# Fitting a minibinder to Spore-associated protein A

The binder covers the N-terminal stretch of Spore-associated protein A, from Actinomycetes, along with a neighbouring surface of aromatic strands and charged loops. All structures and outcomes here come from prediction and scoring, not measurement.

Target sequence: MTRLSRSAVRLRAATVCGIAAISMVTGAGVASATNPSDAPPGYAGPFSYCKGSRYDSIPLGNGHAYIDIWRSAEGSGTLCAMTYDVQEGRHAMAVYIRREDWKTDWYDLGNYDRYAGAIYVGGTEIHCAYISGWVNVDGQYYNGGGEKKICS

Starting 94-residue minibinder: VALEIEIDDELKLEASFDADGNPTVEVLSKPPNLKALNVIPFRLLPADDDDPELEALLPVIVTYKDGTTDVIQVRLQKKKDGTLEATAEEAADR

Predicted structure:
Amino acid sequence: MTRLSRSAVRLRAATVCGIAAISMVTGAGVASATNPSDAPPGYAGPFSYCKGSRYDSIPLGNGHAYIDIWRSAEGSGTLCAMTYDVQEGRHAMAVYIRREDWKTDWYDLGNYDRYAGAIYVGGTEIHCAYISGWVNVDGQYYNGGGEKKICS
Amino acid sequence: VALEIEIDDELKLEASFDADGNPTVEVLSKPPNLKALNVIPFRLLPADDDDPELEALLPVIVTYKDGTTDVIQVRLQKKKDGTLEATAEEAADR
């Protein structure tokens, strides 16, 4: 069985309502999902670990995976999140942060051995943050029922 | 309106946003010998209030019979004029 090639992505518009607008991107370059120059204010990452004190854990629903959340008082309250679930091998994983005042969400997502993240969000004493994530292990998807709101 | 996304001539998706602004994806065709194929749409807040109107990530997770996995990340945008656009993004790997 031949593996799919990421470089062979093609787009074709499906016009079903009489709109003639067609957006086609073929062979387009791939940008990093975590480019720091695009990140919203108060975001930092990804890093290899969280600093601060353990604050919360969000189970993802399979008994093996969770989002680990740490906190420090620096930066008007800073949260750090990592999605773990590592049975042996590389698995698709994500961790997401949305701070309520941001105009965009930010994330770390990839095919990882052990974890997604660590990603940081400051100013959480001022603005609530929403944290979510998932793992996909051997074709099974685990997300723990959605995002968690944290106002700290 | 919907956007057809074709990957490697073997995987075809149809993507759009529903009336509530949530991303929707339908698998139109796929290679026959996969262990699993998962698309996990995630709505984003657009970076600019003026454009795009809607934005989402569409990670496509391909699981092969030997248990190994590929992730193909697609970003979907609906512009204020109703145009759908998508770009392929490389998933991180560490």
């Amino acid at each position: 069985m031949t593996r799919l090639s990421r470089s062979a992505v093609r787009l074709r518009a499906a016009t079903v309502c009489g709109i003639a607008a067609i957006s086609m991107v073929t062979g387009a370059g791939v940008a990093s999902a975590t480019n720091p120059s695009d990140a919203p204010p108060g975001y930092a990452g990804p890093f290899s670990y969280c600093k601060g004190s353990r604050y919360d854990s969000i189970p993802l629903g399979n008994g093996h995976a969770y989002i680990d959340i740490w906190r420090s008082a620096e930066g008007s309250g800073t949260l750090c999140a990592m999605t773990y679930d590592v049975q042996e091998g590389r698995h698709a994983m994500a961790v997401y942060i949305r701070r309520e005042d941001w105009k965009t969400d930010w994330y770390d997502l990839g095919n990882y051995d052990r974890y997604a993240g660590a990603i940081y969000v400051g100013g959480t004493e001022i603005h609530c943050a929403y944290i979510s994530g998932w793992v996909n292990v051997d074709g099974q998807y685990y997300n723990g029922g959605g995002e968690k709101k944290i106002c700290s | 309106v919907a956007l057809e996304i074709e990957i490697d001539d073997e995987l075809k998706l149809e993507a759009s946003f529903d009336a509530d602004g949530n991303p929707t994806v339908e698998v139109l065709s796929k290679p026959p010998n996969l262990k699993a194929l998962n698309v996990i749409p995630f709505r984003l807040l657009p970076a600019d209030d003026d454009d795009p109107e809607l934005e989402a990530l569409l990670p496509v997770i391909v699981t092969y019979k030997d248990g190994t996995t590929d992730v193909i990340q697609v970003r979907l945008q609906k512009k204020k004029d109703g145009t759908l656009e998508a770009t392929a993004e490389e998933a991180a790997d560490r």

Each step applies one or more swaps to the baseline, the best binder so far, and is compared with it.

## Step 1

Problem: Binder I40 rests against target W134 and Y141. What does I to E at position 40 do?

Solution: The swap is predicted to be tolerated, and the baseline stays. Glutamate keeps touching Y141 but leaves W134, so that particular contact seems dispensable.

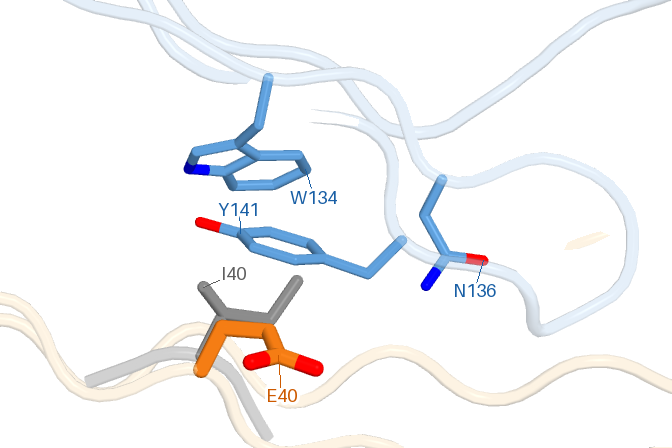
I to E at position 40 near target W134, N136 and Y141, with the old side chain gray, the new one orange and target residues blue. Here and below, any dashes link polar atoms that lie close in one sampled model; only those that persist from model to model count as bonds in the text.

## Step 2

Problem: Binder Y64 touches target M1 and R3 and hydrogen-bonds to the target's L4 backbone, while binder D93 forms a salt bridge with target R90. How do Y to L at position 64 and D to L at position 93 fare together?

Solution: The pair ranks lower and is dropped. The leucines meet target T2 and N111 instead, and several contacts with target L4 vanish. Neither swap can be blamed from this step alone.

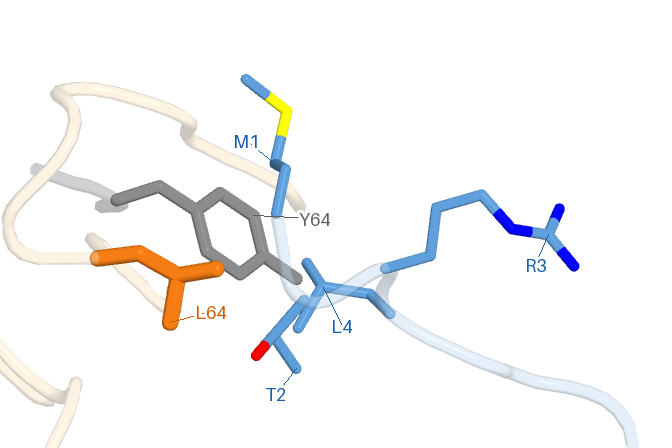
Y to L at position 64, with target M1, T2, R3 and L4.

## Step 3

Problem: Binder L45 lies against target K103 and T104. Binder R94 pairs with target D108 and hydrogen-bonds to target R90, Y112 and G117. What follows from L to Y at position 45 with R to Q at position 94?

Solution: The modelled interaction gets weaker, so neither is kept. Tyrosine moves to target R98. Glutamine retains R90 and Y112 contact but loses the salt bridge and its side-chain hydrogen bonds. Either change could be responsible.

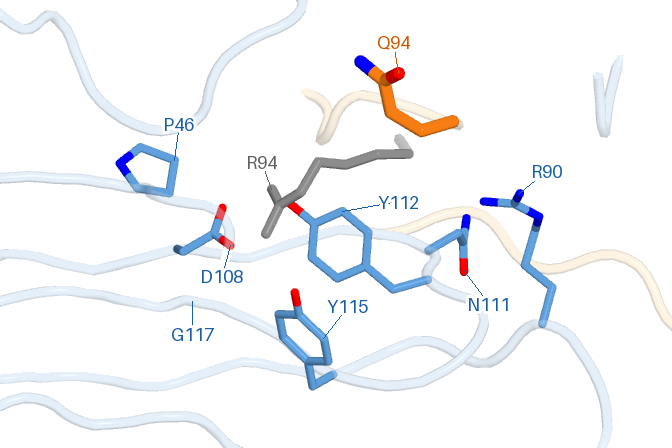
R to Q at position 94, with target R90, D108, Y112 and G117.

## Step 4

Problem: Binder E14 only grazes target A14. What about E to Y at position 14?

Solution: This design is inferior by the score and is discarded. The ring settles against A14, but binder K35 loses its salt bridge to target D138. That distant loss may outweigh the small hydrophobic gain.

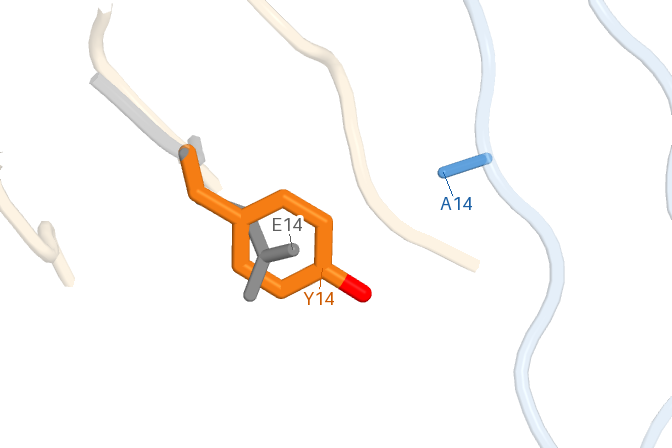
E to Y at position 14, beside target A14.

## Step 5

Problem: Binder E4 pairs backbones with target R12, and binder A91 brushes target G110. What happens with E to W at position 4 and A to F at position 91?

Solution: The design ranks far worse and is set aside. Tryptophan keeps the pairing and adds target A14, phenylalanine makes only glancing contacts, and the binder shifts position. The added bulk may disturb the fit, though the two effects cannot be separated.

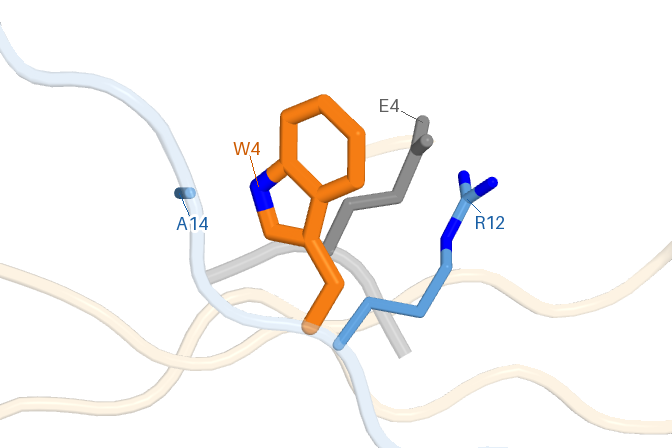
E to W at position 4, with target R12 and A14.

## Step 6

Problem: Binder Y64 contacts target M1, R3 and L4. How does Y to L at position 64 fare alone?

Solution: It ranks about level, leaving the baseline in place. Leucine holds only M1, and some backbone pairing with target R10 and R12 is lost. The decline in step 2 therefore probably involves the leucine at 93, alone or in combination.

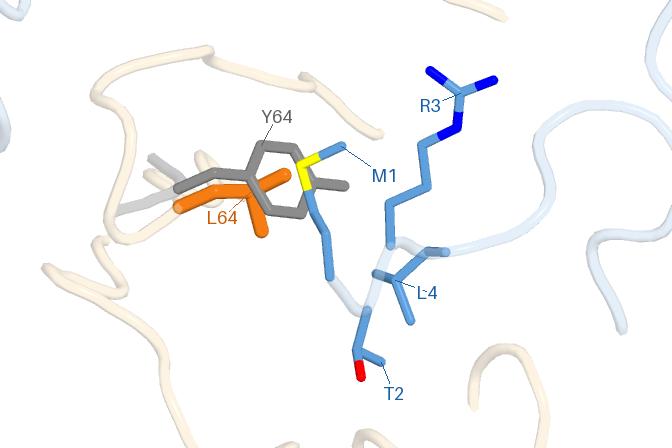
Y to L at position 64, near target M1, R3 and L4.

## Step 7

Problem: Binder A47 sits in a loop, just skimming target T104. What does A to Y at position 47 do?

Solution: The modelled interaction is essentially unchanged, and the baseline stands. Tyrosine finds no lasting partner, so its extra surface probably goes unused.

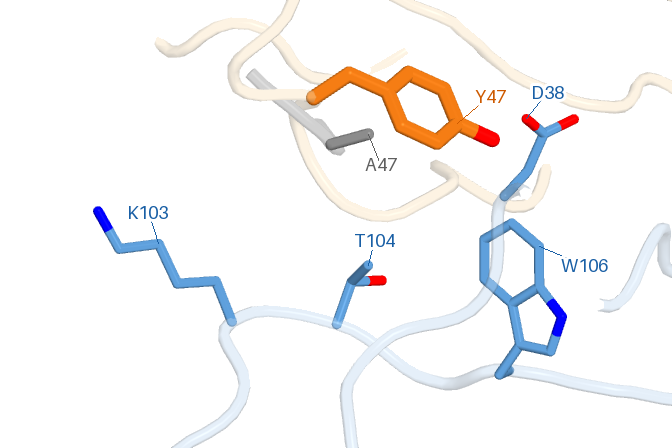
A to Y at position 47, near target K103, T104 and W106.

## Step 8

Problem: Binder L45 touches target K103 and T104, with its backbone hydrogen-bonded to T104. What comes of L to R at position 45?

Solution: The swap is predicted to be advantageous and enters the baseline. Arginine keeps those contacts, forms a salt bridge with target D105, and hydrogen-bonds to the backbone of target R99, W102 and T104. Its long, hydrogen-donating side chain seems to suit this polar loop despite the like charge of nearby target R98.

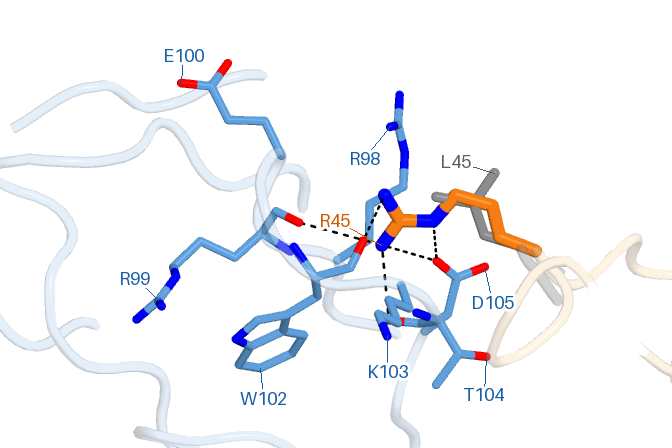
L to R at position 45, with target R98, R99, W102, K103, T104 and D105.

## Step 9

Problem: Binder T69 hydrogen-bonds to target N111 through both backbone and side chain. How does T to R at position 69 fare?

Solution: It is predicted to be severely damaging and is dropped. The binder can no longer be placed reliably, so there are no new contacts to read. Crowding, or repulsion from nearby target R3 and R90, is a plausible cause.

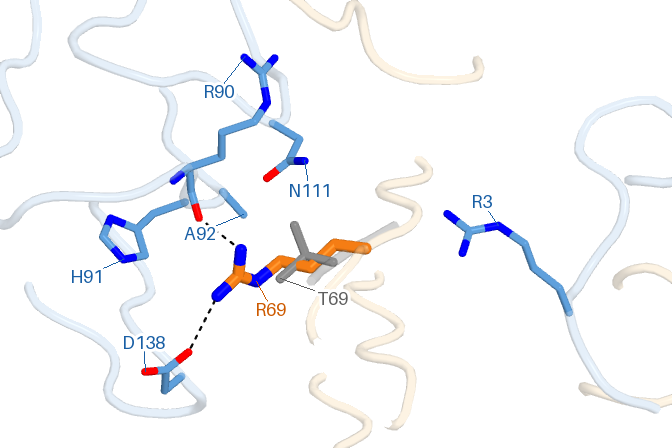
T to R at position 69, with target R3, R90 and N111.

## Step 10

Problem: Binder F42 lies against target Y96 and D105, and binder V62 against target L4. What do F to Y at position 42 and V to M at position 62 do together?

Solution: The pair ranks higher, and both are carried forward. Tyrosine preserves the ring's contacts and adds a hydrogen bond to D105, while methionine stays on L4. The new bond could explain the gain, but neither swap is tested alone.

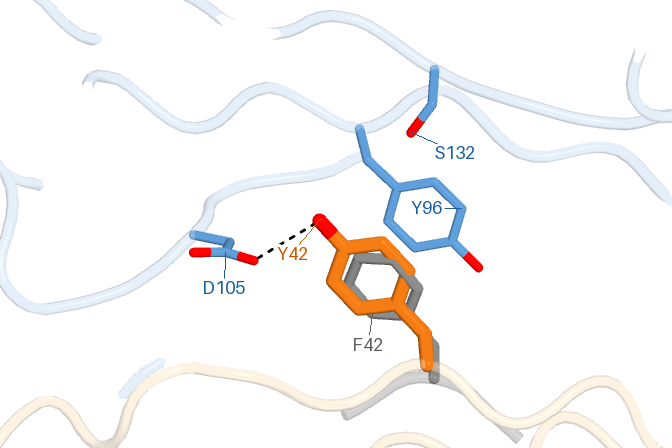
F to Y at position 42, with target Y96, D105 and S132.

## Step 11

Problem: Binder T63 touches target D138. What results from T to M at position 63?

Solution: The design ranks worse, so threonine stays. Methionine spreads over target N136, D138 and G139, while binder K35 no longer lies against D138. A long hydrophobic side chain may fit this polar turn poorly, even though it touches more of it.

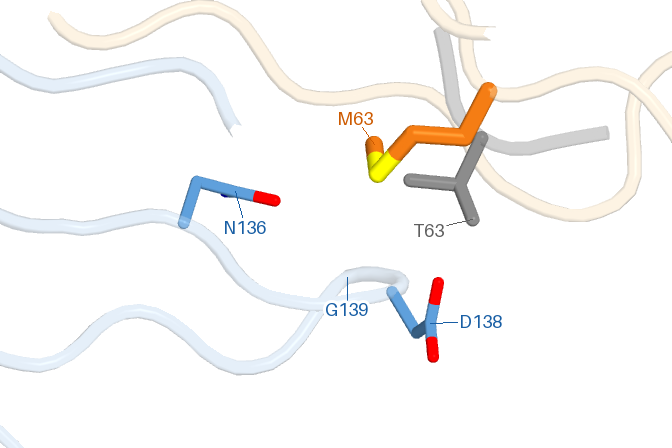
T to M at position 63, with target N136, D138 and G139.

## Step 12

Problem: Binder L54 has no persistent contact with the target. What does L to G at position 54 do?

Solution: The modelled interaction gets stronger, and this becomes the baseline. Glycine also stays clear of the target. Binder D8 regains backbone pairing with target A8, while binder R45 loses several hydrogen bonds. These contacts do not clearly explain the gain, which may reflect added backbone freedom.

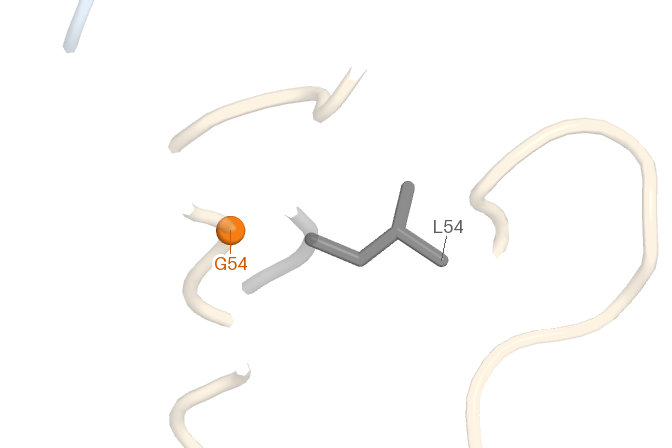
L to G at position 54, with no target residue close enough to draw.

## Step 13

Problem: Binder I5 leans on target L11. What about I to M at position 5?

Solution: The rank hardly moves, and isoleucine remains. Methionine still meets L11, suggesting either hydrophobic side chain serves. The strand pairing slides, however, with binder E4 now bonding to target A14 instead of R12.

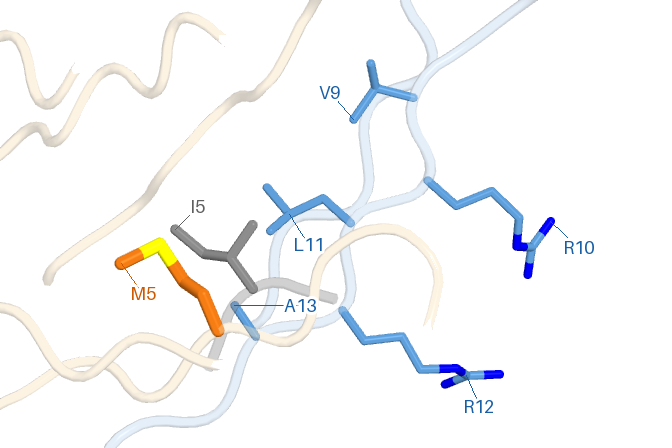
I to M at position 5, beside target V9 through A13.

## Step 14

Problem: Binder A92 pairs backbones with target N111 and touches target Y112. How does A to S at position 92 fare?

Solution: Serine is predicted to be tolerated but is not adopted. It keeps both contacts and adds a hydrogen bond to Y112, which may only repay the cost of taking its hydroxyl out of water.

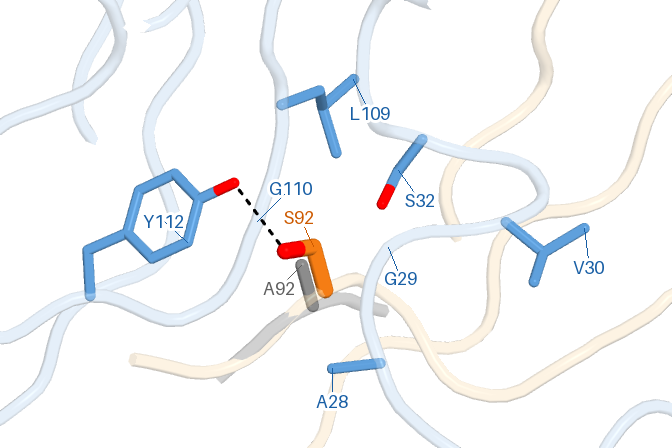
A to S at position 92, with target L109, G110 and Y112.

## Step 15

Problem: Binder D93 touches target R90 and forms a salt bridge with it. What does D to W at position 93 do?

Solution: The two designs rank alike, so the baseline holds. Tryptophan lies against R90 without the bridge. Losing the charge alone thus seems insufficient to explain step 2, where leucine lacks this contact with R90.

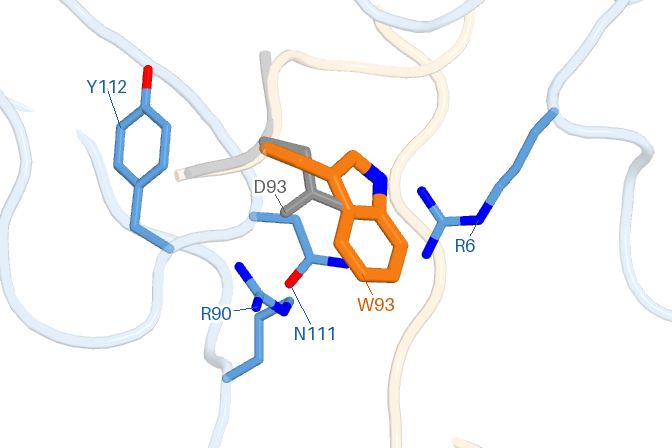
D to W at position 93, with target R90, N111 and Y112.

## What the target wants

The best design comes from step 12 and carries Y42, R45, G54 and M62. It ranks far higher than the start, and its interface is predicted with confidence.

Final sequence: VALEIEIDDELKLEASFDADGNPTVEVLSKPPNLKALNVIPYRLRPADDDDPEGEALLPVIMTYKDGTTDVIQVRLQKKKDGTLEATAEEAADR

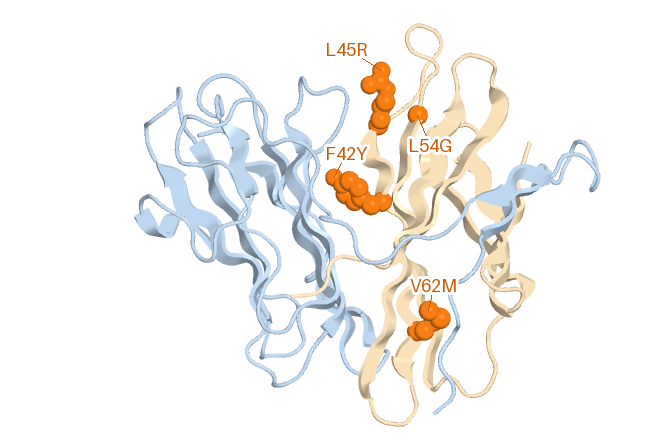
The final complex, with the target pale blue, the binder pale orange and side chains that differ from the start as orange spheres.

The predicted interface rests on a binder strand around positions 2 to 8 paired with target A8 through A14, with a hydrophobic residue at 5 facing target L11. Binder L57, P59 and I61 supply hydrophobic cover for target Y107, L109 and W134, while binder R94 reaches target D108 and Y112.

The predictions favor arginine at 45 by the target's K103 loop, tyrosine at 42 by target D105 together with methionine at 62 on target L4, and glycine at 54. They also favor keeping small, polar threonines at 63 and 69. Positions 40, 47, 64, 92 and 93 each accept the single swap tried, without gain.

They argue against arginine at 69, methionine at 63, tyrosine at 14, and the paired swaps of steps 2, 3 and 5, especially large aromatics at both 4 and 91.